We begin with a nanobody resting against the strands of its target, a nuclear transport factor 2 family protein from the Sinorhizobium/Ensifer group.

Target: MVAVVEQFFAAINDRRIHDVLKAFLCGAVVNDQLTEYEGYDAIAAWLRRDLFDQHASIVAVQHTVRATGVVSMVEMTGDFAGLGLPEPLVLSWYFSIANGSIDQLVILRTAL

Starting nanobody: EVQLVESGGGLVQAGGSLRLSCVASGITVSSRLMAWYRQPPGNERDWVATIFGDLAEYADSVKGRFTVSRDNAKNTLYLQMNSLEPEDTATYYCWDFSNRIWGQGTLVTVSS

Predicted complex (target, then binder):
């Protein structure tokens, strides 16, 4: 499962949107700070607007593996300083993984 | 069909303790990603704690004072709140990320 998550982060950092979308199961949901994006079209829009257009760069500093998924502690940089957010932005990314595909991704800000 | 019911709230003096319960029906709380959120009066809902399998994470403001747990036999998620402070005053909600269901909430009032 860690390899799936590391490949996913690498694809985001390289702006390889098709590789990012292929990591998701059809009908997967991204919950980013309680805003939800369901299915490929909504997830693609989220990737473009909230990550790529913000020039986000992701470093996973720790992975914790469980039977159904991975929690990654992430440091993210990008155009967030103008929004009053800390840099790096420290997040927990909760990956629920079924048969090698992400069926749910939940993103929470875990530090101020 | 899916329901979450929070209970255990009340009025408590600063420094006191409460244990909140979230009883689930129509879902199983075992390995699922669930969370506690709180909504202070006149404010938005804030993340409090997450449970993912046996892994728990906490907001900085509650770390060391609050503990999330679950009892699979009772299909119940708990929030143990110790060393309560007036800023902990809020309506507390449990949340199931997979079914995207809130409970109705339980009010906690901490007096100084």
């Amino acid at each position: 499962m860690v390899a799936v998550v590391e490949q996913f982060f690498a694809a985001i950092n390289d702006r390889r949107i098709h590789d990012v979308l292929k990591a998701f199961l059809c009908g997967a949901v991204v919950n980013d700070q309680l805003t939800e994006y369901e299915g490929y079209d909504a997830i693609a829009a989220w990737l473009r607007r909230d990550l790529f257009d913000q020039h986000a760069s992701i470093v996973a500093v720790q992975h914790t593996v469980r039977a159904t998924g991975v929690v990654s502690m992430v440091e993210m940089t990008g155009d967030f300083a103008g929004l009053g957010l800390p840099e790096p932005l420290v997040l927990s990314w909760y990956f629920s993984i079924a048969n090698g595909s992400i069926d749910q991704l939940v993103i929470l800000r875990t530090a101020l | 069909e899916v329901q979450l019911v929070e209970s255990g709230g009340g009025l408590v003096q600063a420094g006191g303790s409460l244990r909140l319960s979230c009883v689930a029906s129509g879902i199983t709380v075992s390995s699922r990603l669930m969370a506690w959120y709180r909504q202070p009066p006149g404010n938005e809902r804030d993340w409090v704690a997450t449970i993912f399998g046996d892994l728990a994470e906490y907001a900085d403001s509650v770390k060391g004072r609050f503990t999330v747990s679950r009892d699979n036999a009772k299909n119940t998620l708990y929030l143990q709140m110790n060393s309560l402070e007036p800023e902990d005053t809020a309506t507390y909600y449990c949340w199931d990320f997979s079914n995207r269901i809130w409970g109705q909430g339980t009010l906690v009032t901490v007096s100084s």

Every structure and outcome here is a model's prediction, and none comes from an experiment. Numbering runs sequentially along each chain, without an antibody scheme.

The nanobody's CDR2 lies across the target's Thr64, Arg66, Val71 and Tyr94, while CDR3 reaches Asn31, Val106 and the acidic pair Glu36 and Glu38. The binder's Tyr37, Trp95 and Trp102 gather around the target's Leu34. This design is our first running best, and each substitution we try is in the binder.

## Methionine at 52

F52M replaces a CDR2 ring that lies against the target's Arg66, Gly69, Val71 and Tyr94. The mutant scores far below the running best, and the model cannot place it with confidence. Methionine is hydrophobic too, so this patch probably needs the shape of a flat, rigid ring.

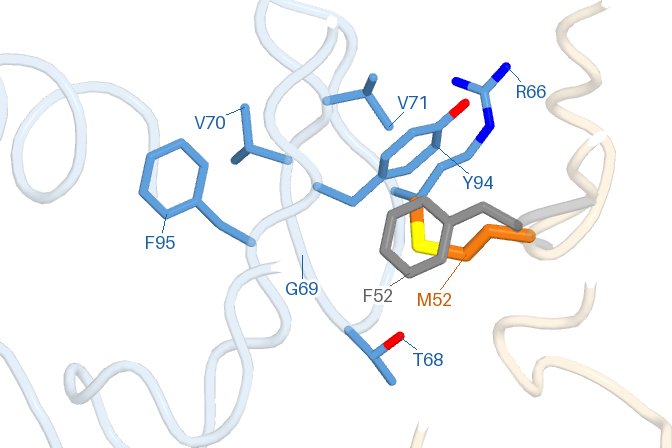
F52M, overlaid on the earlier pose near target Arg66, Gly69, Val71 and Tyr94, with the old side chain gray, the new one orange and the target blue. The close-ups each come from a single predicted structure, whose polar contacts are dashed; some don't hold up in repeat predictions, and the text doesn't count them.

## Positions 50 and 57

T50N+E57L changes a threonine touching the target's Tyr94 and a glutamate hydrogen-bonded to Ser92 and Tyr94. The pair is expected to hurt badly, and no reliable pose emerges. Leucine cannot make those hydrogen bonds, though asparagine may also contribute.

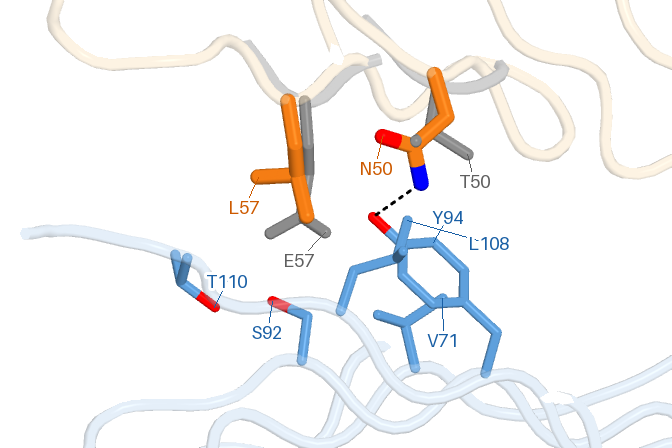
T50N+E57L beside target Ser92 and Tyr94.

## Positions 33 and 100

In L33V+R100F, the original leucine contacts the target's Tyr94 and Val106, and the arginine forms salt bridges with Glu36 and Glu38. This mutant is a poorer predicted binder, with an uncertain placement. One plausible cost is that phenylalanine offers those acids no countercharge.

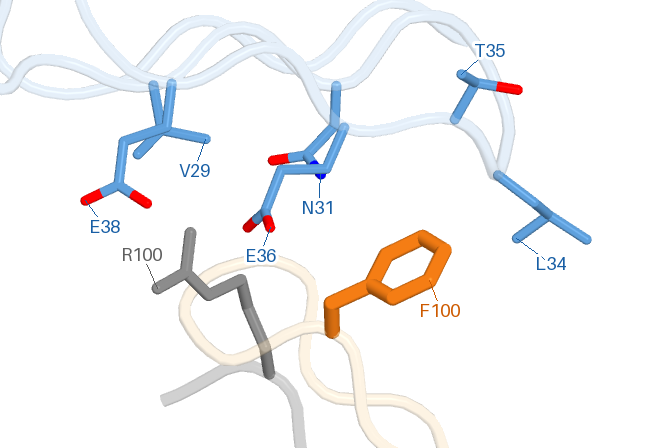
R100F near target Glu36 and Glu38.

## Positions 52 and 98

F52L+S98L alters the ring over the target's Val71 and Tyr94, plus a serine that only grazes Gln104. It comes out far behind in the prediction, without a dependable pose. Losing the ring could explain this, as with methionine, but Leu98 is not tested separately.

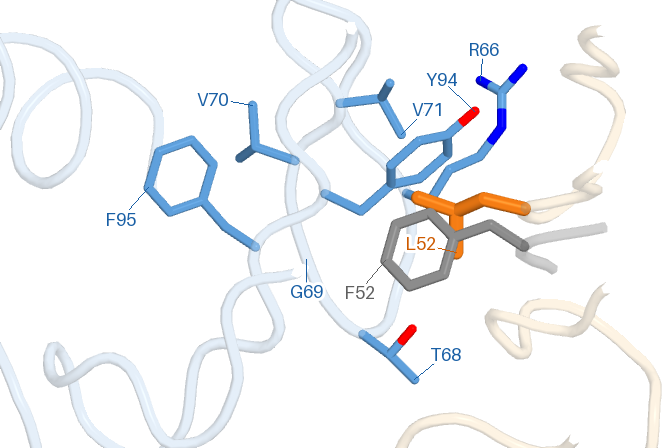
F52L near target Arg66, Gly69, Val71 and Tyr94.

## Positions 55 and 58

L55V+Y58F shortens a leucine resting on the target's Thr64 and Val71 and removes the hydroxyl from a tyrosine that brushes Thr110. The combination is computed to be strongly unfavorable, and its docking is unresolved. Valine may be too short here, although either substitution could be responsible.

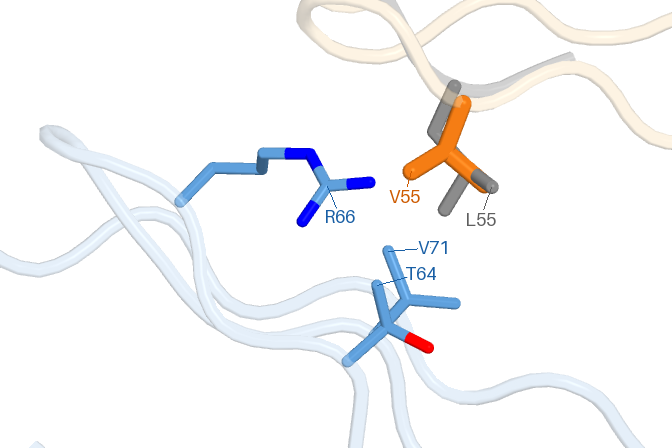
L55V beside target Thr64, Arg66 and Val71.

## Positions 33 and 55

L33V+L55I changes two leucines, one on the target's Tyr94 and Val106, the other on Thr64 and Val71. The mutant scores about level with the running best, so we keep the starting design.

Val33 and Ile55 retain those contacts, and Ile55 adds the target's Arg66. Elsewhere, gains and losses seem to balance: the binder's Arg32 pairs with the target's Asp103, for instance, while Phe97 loses its backbone hydrogen bond to Gln104. Since Val33 is tolerated here, R100F becomes the likelier cause of the earlier drop.

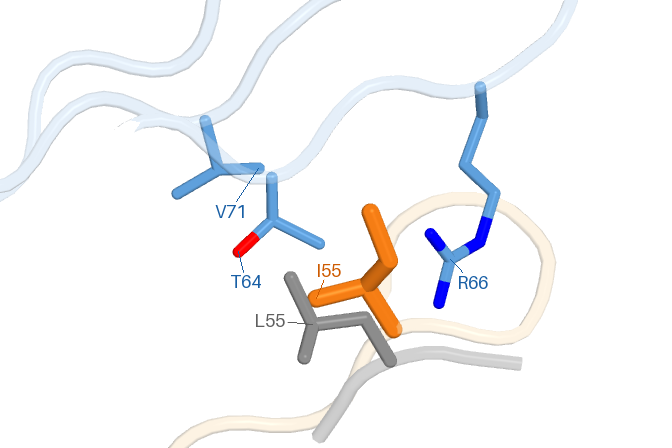
L55I beside target Thr64, Arg66 and Val71.

## Tyrosine at 97

F97Y adds a hydroxyl to a CDR3 residue whose ring meets the target's Asn31 and Val106 and whose backbone bonds to Gln104. The result is a much poorer predicted binder with no trustworthy pose. Perhaps the site has neither room nor a partner for a polar group on the ring.

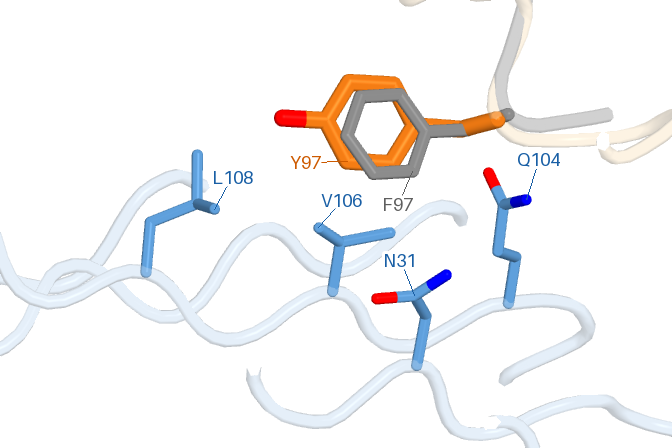
F97Y, overlaid on the earlier pose among target Asn31, Gln104, Val106 and Leu108.

## Aspartate at 32

R32D reverses the charge of a CDR1 residue that has no consistent contact with the target. It scores far above the starting design and becomes the running best.

Asp32 hydrogen-bonds to the target's Thr68. A short hydrogen-bond acceptor may anchor this edge better than a long, mobile arginine, though one bond may not account for so large a gain.

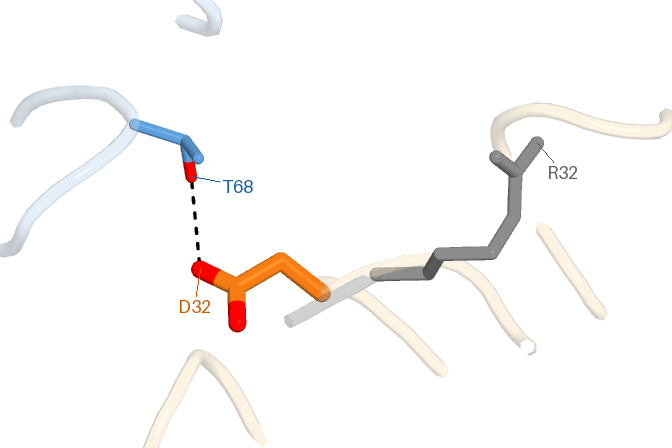
R32D beside target Thr68.

## Glycine at 54

D54G removes an aspartate that forms a salt bridge with the target's Arg66. Predicted binding is essentially unchanged, and Asp54 stays. Gly54 makes no lasting contact, but the backbone of neighboring Gly53 now hydrogen-bonds to that arginine, which may compensate.

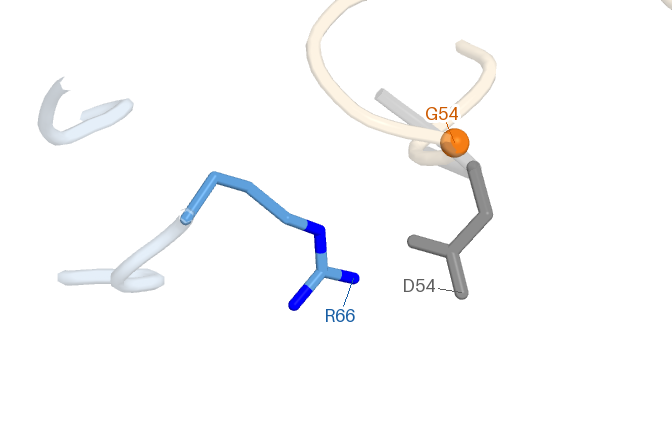
D54G beside target Arg66.

## Positions 52 and 97

F52L+F97L replaces two rings, the first spanning the target's Arg66, Gly69 to Val71 and Tyr94, the second touching Asn31 and Val106. In the prediction it falls far behind the running best and has no settled pose. Hydrophobicity alone seems insufficient at one or both sites.

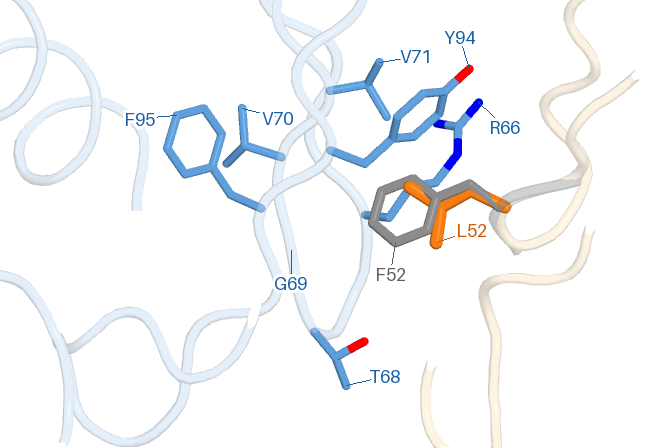
F52L near target Arg66, Gly69, Val70, Val71 and Tyr94.

## Positions 55 and 100

L55H+R100D changes the leucine on the target's Thr64 and Val71 and the arginine paired with Glu36 and Glu38. We get a far poorer predicted binder that the model cannot dock convincingly. Aspartate would likely repel the glutamates, and histidine may fit poorly against the valine; we cannot separate the effects.

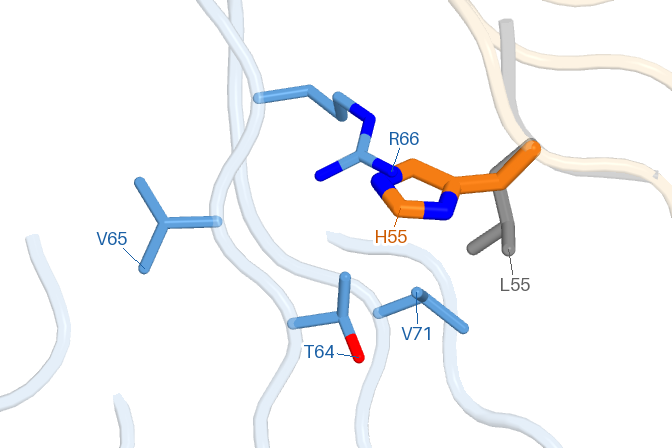
L55H, overlaid on the earlier pose near target Thr64, Arg66 and Val71.

## Positions 52 and 54

F52R+D54N swaps out the ring on the target's Val71 and Tyr94 and the aspartate paired with Arg66. Together they are computed to be highly unfavorable, leaving the pose in doubt. Asp54 was dispensable earlier, so suspicion falls on Arg52, which removes the ring and could put positive charge beside the target's arginine.

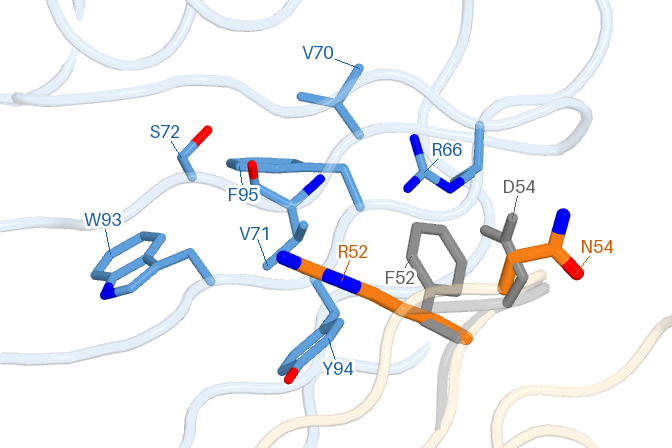
F52R+D54N, overlaid on the earlier pose near target Arg66, Val71 and Tyr94.

## Positions 53 and 98

G53V+S98R enlarges a glycine with no stable target contact and the serine that skims Gln104. This mutant comes out ahead in the prediction, and both substitutions join R32D in the running best.

Val53 leans on the target's Arg66, while Arg98 forms a salt bridge with Asp103 and lies against Gln104. The binder's Thr50 gains a hydrogen bond to Tyr94, though Phe97 loses its bond to Gln104. Both new side chains appear to use previously empty space, and either could supply the gain.

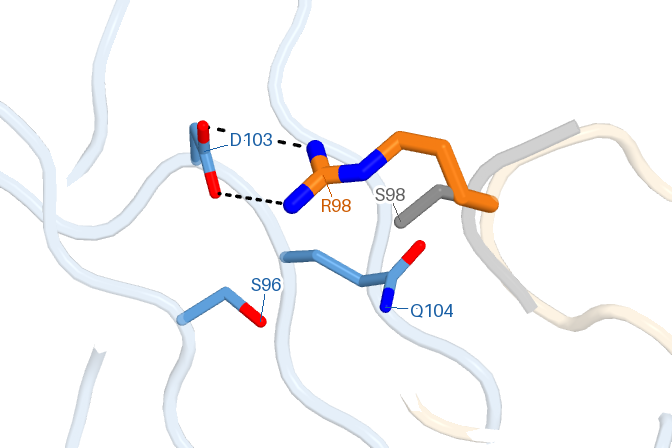
S98R near target Ser96, Asp103 and Gln104.

## Positions 52 and 97 again

F52Y+F97H changes the phenylalanine over the target's Gly69, Val71 and Tyr94 and the one against Asn31 and Val106. The pair is expected to hurt severely, and no credible pose results. Both replacements are aromatic but more polar, suggesting that at least one site needs a fully nonpolar ring.

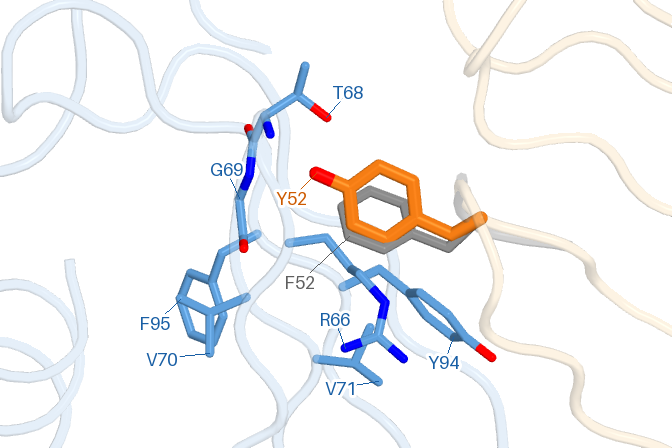
F52Y, overlaid on the earlier pose near target Arg66, Gly69, Val71 and Tyr94.

## Positions 55 and 95

L55I+W95L reshapes the leucine on the target's Thr64 and Val71 and shrinks a tryptophan touching Leu34. It is a better predicted binder, so we carry both substitutions forward.

Ile55 again adds the target's Arg66, which the binder's Phe52 no longer touches. Leu95 only grazes the target's Leu34, but Phe97 now reaches both Leu34 and Leu108. Removing the bulky tryptophan may let that ring settle in, although neither substitution is tested alone.

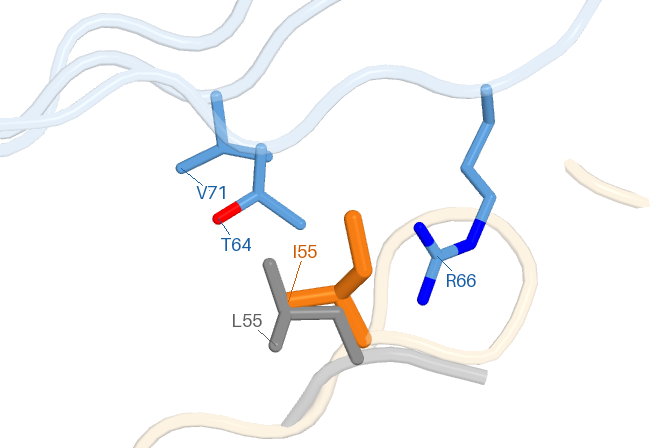
L55I beside target Thr64, Arg66 and Val71.

## Isoleucine at 95

L95I moves the branch in a side chain that lightly touches the target's Leu34. The prediction hardly shifts, and we keep Leu95. Isoleucine makes the same faint contact, so the exact branching probably matters little.

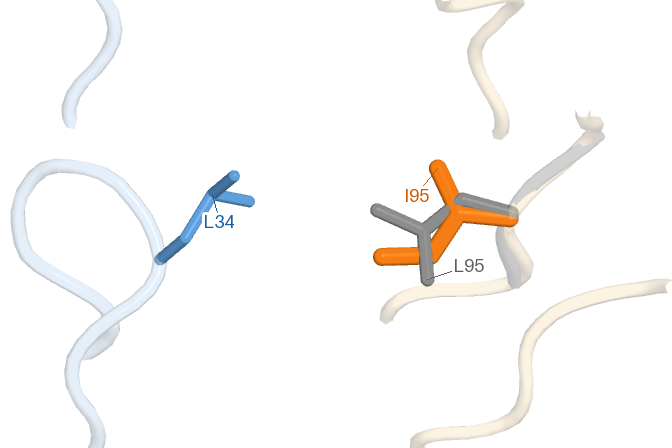
L95I beside target Leu34.

## What the target wants

The best design overall carries R32D+G53V+L55I+W95L+S98R. It scores far above the start and has a confidently predicted interface.

Final nanobody: EVQLVESGGGLVQAGGSLRLSCVASGITVSSDLMAWYRQPPGNERDWVATIFVDIAEYADSVKGRFTVSRDNAKNTLYLQMNSLEPEDTATYYCLDFRNRIWGQGTLVTVSS

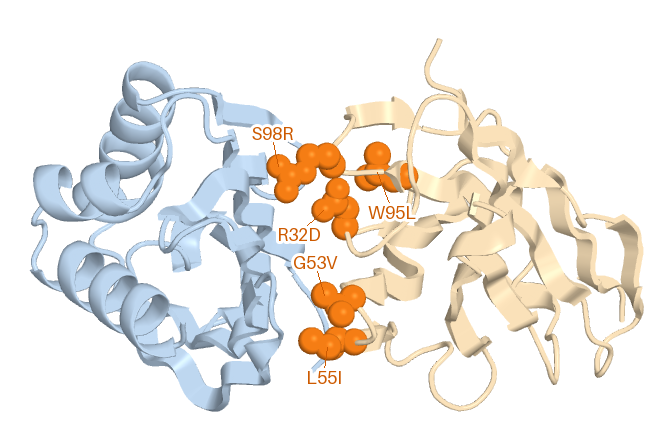
The final complex, with the target pale blue, the binder pale orange and side chains that differ from the start as orange spheres.

The predictions favor phenylalanine at two binder positions: 52, over the target's Gly69, Val71 and Tyr94, and 97, among Asn31, Leu34, Val106 and Leu108. Around them, they favor leucine or isoleucine at 55, an aliphatic residue at 33, and Val53 against the target's Arg66. Position 95 accepts leucine or isoleucine, with Tyr37 and Trp102 covering the target's Leu34.

Among polar residues, the favored set is Arg100 facing the target's Glu36 and Glu38, Arg98 facing Asp103, and Thr50 and Glu57 bonding to Tyr94. Aspartate at 32 gives the clearest single predicted gain, although its bond to Thr68 is not a steady feature of the final model. The salt bridge from Asp54 appears optional.

The computed results argue against replacing either phenylalanine, even conservatively. With less certainty, because these substitutions come in pairs, they also discourage valine or histidine at 55, losing the positive charge at 100, and stripping the hydrogen-bonding group from 57.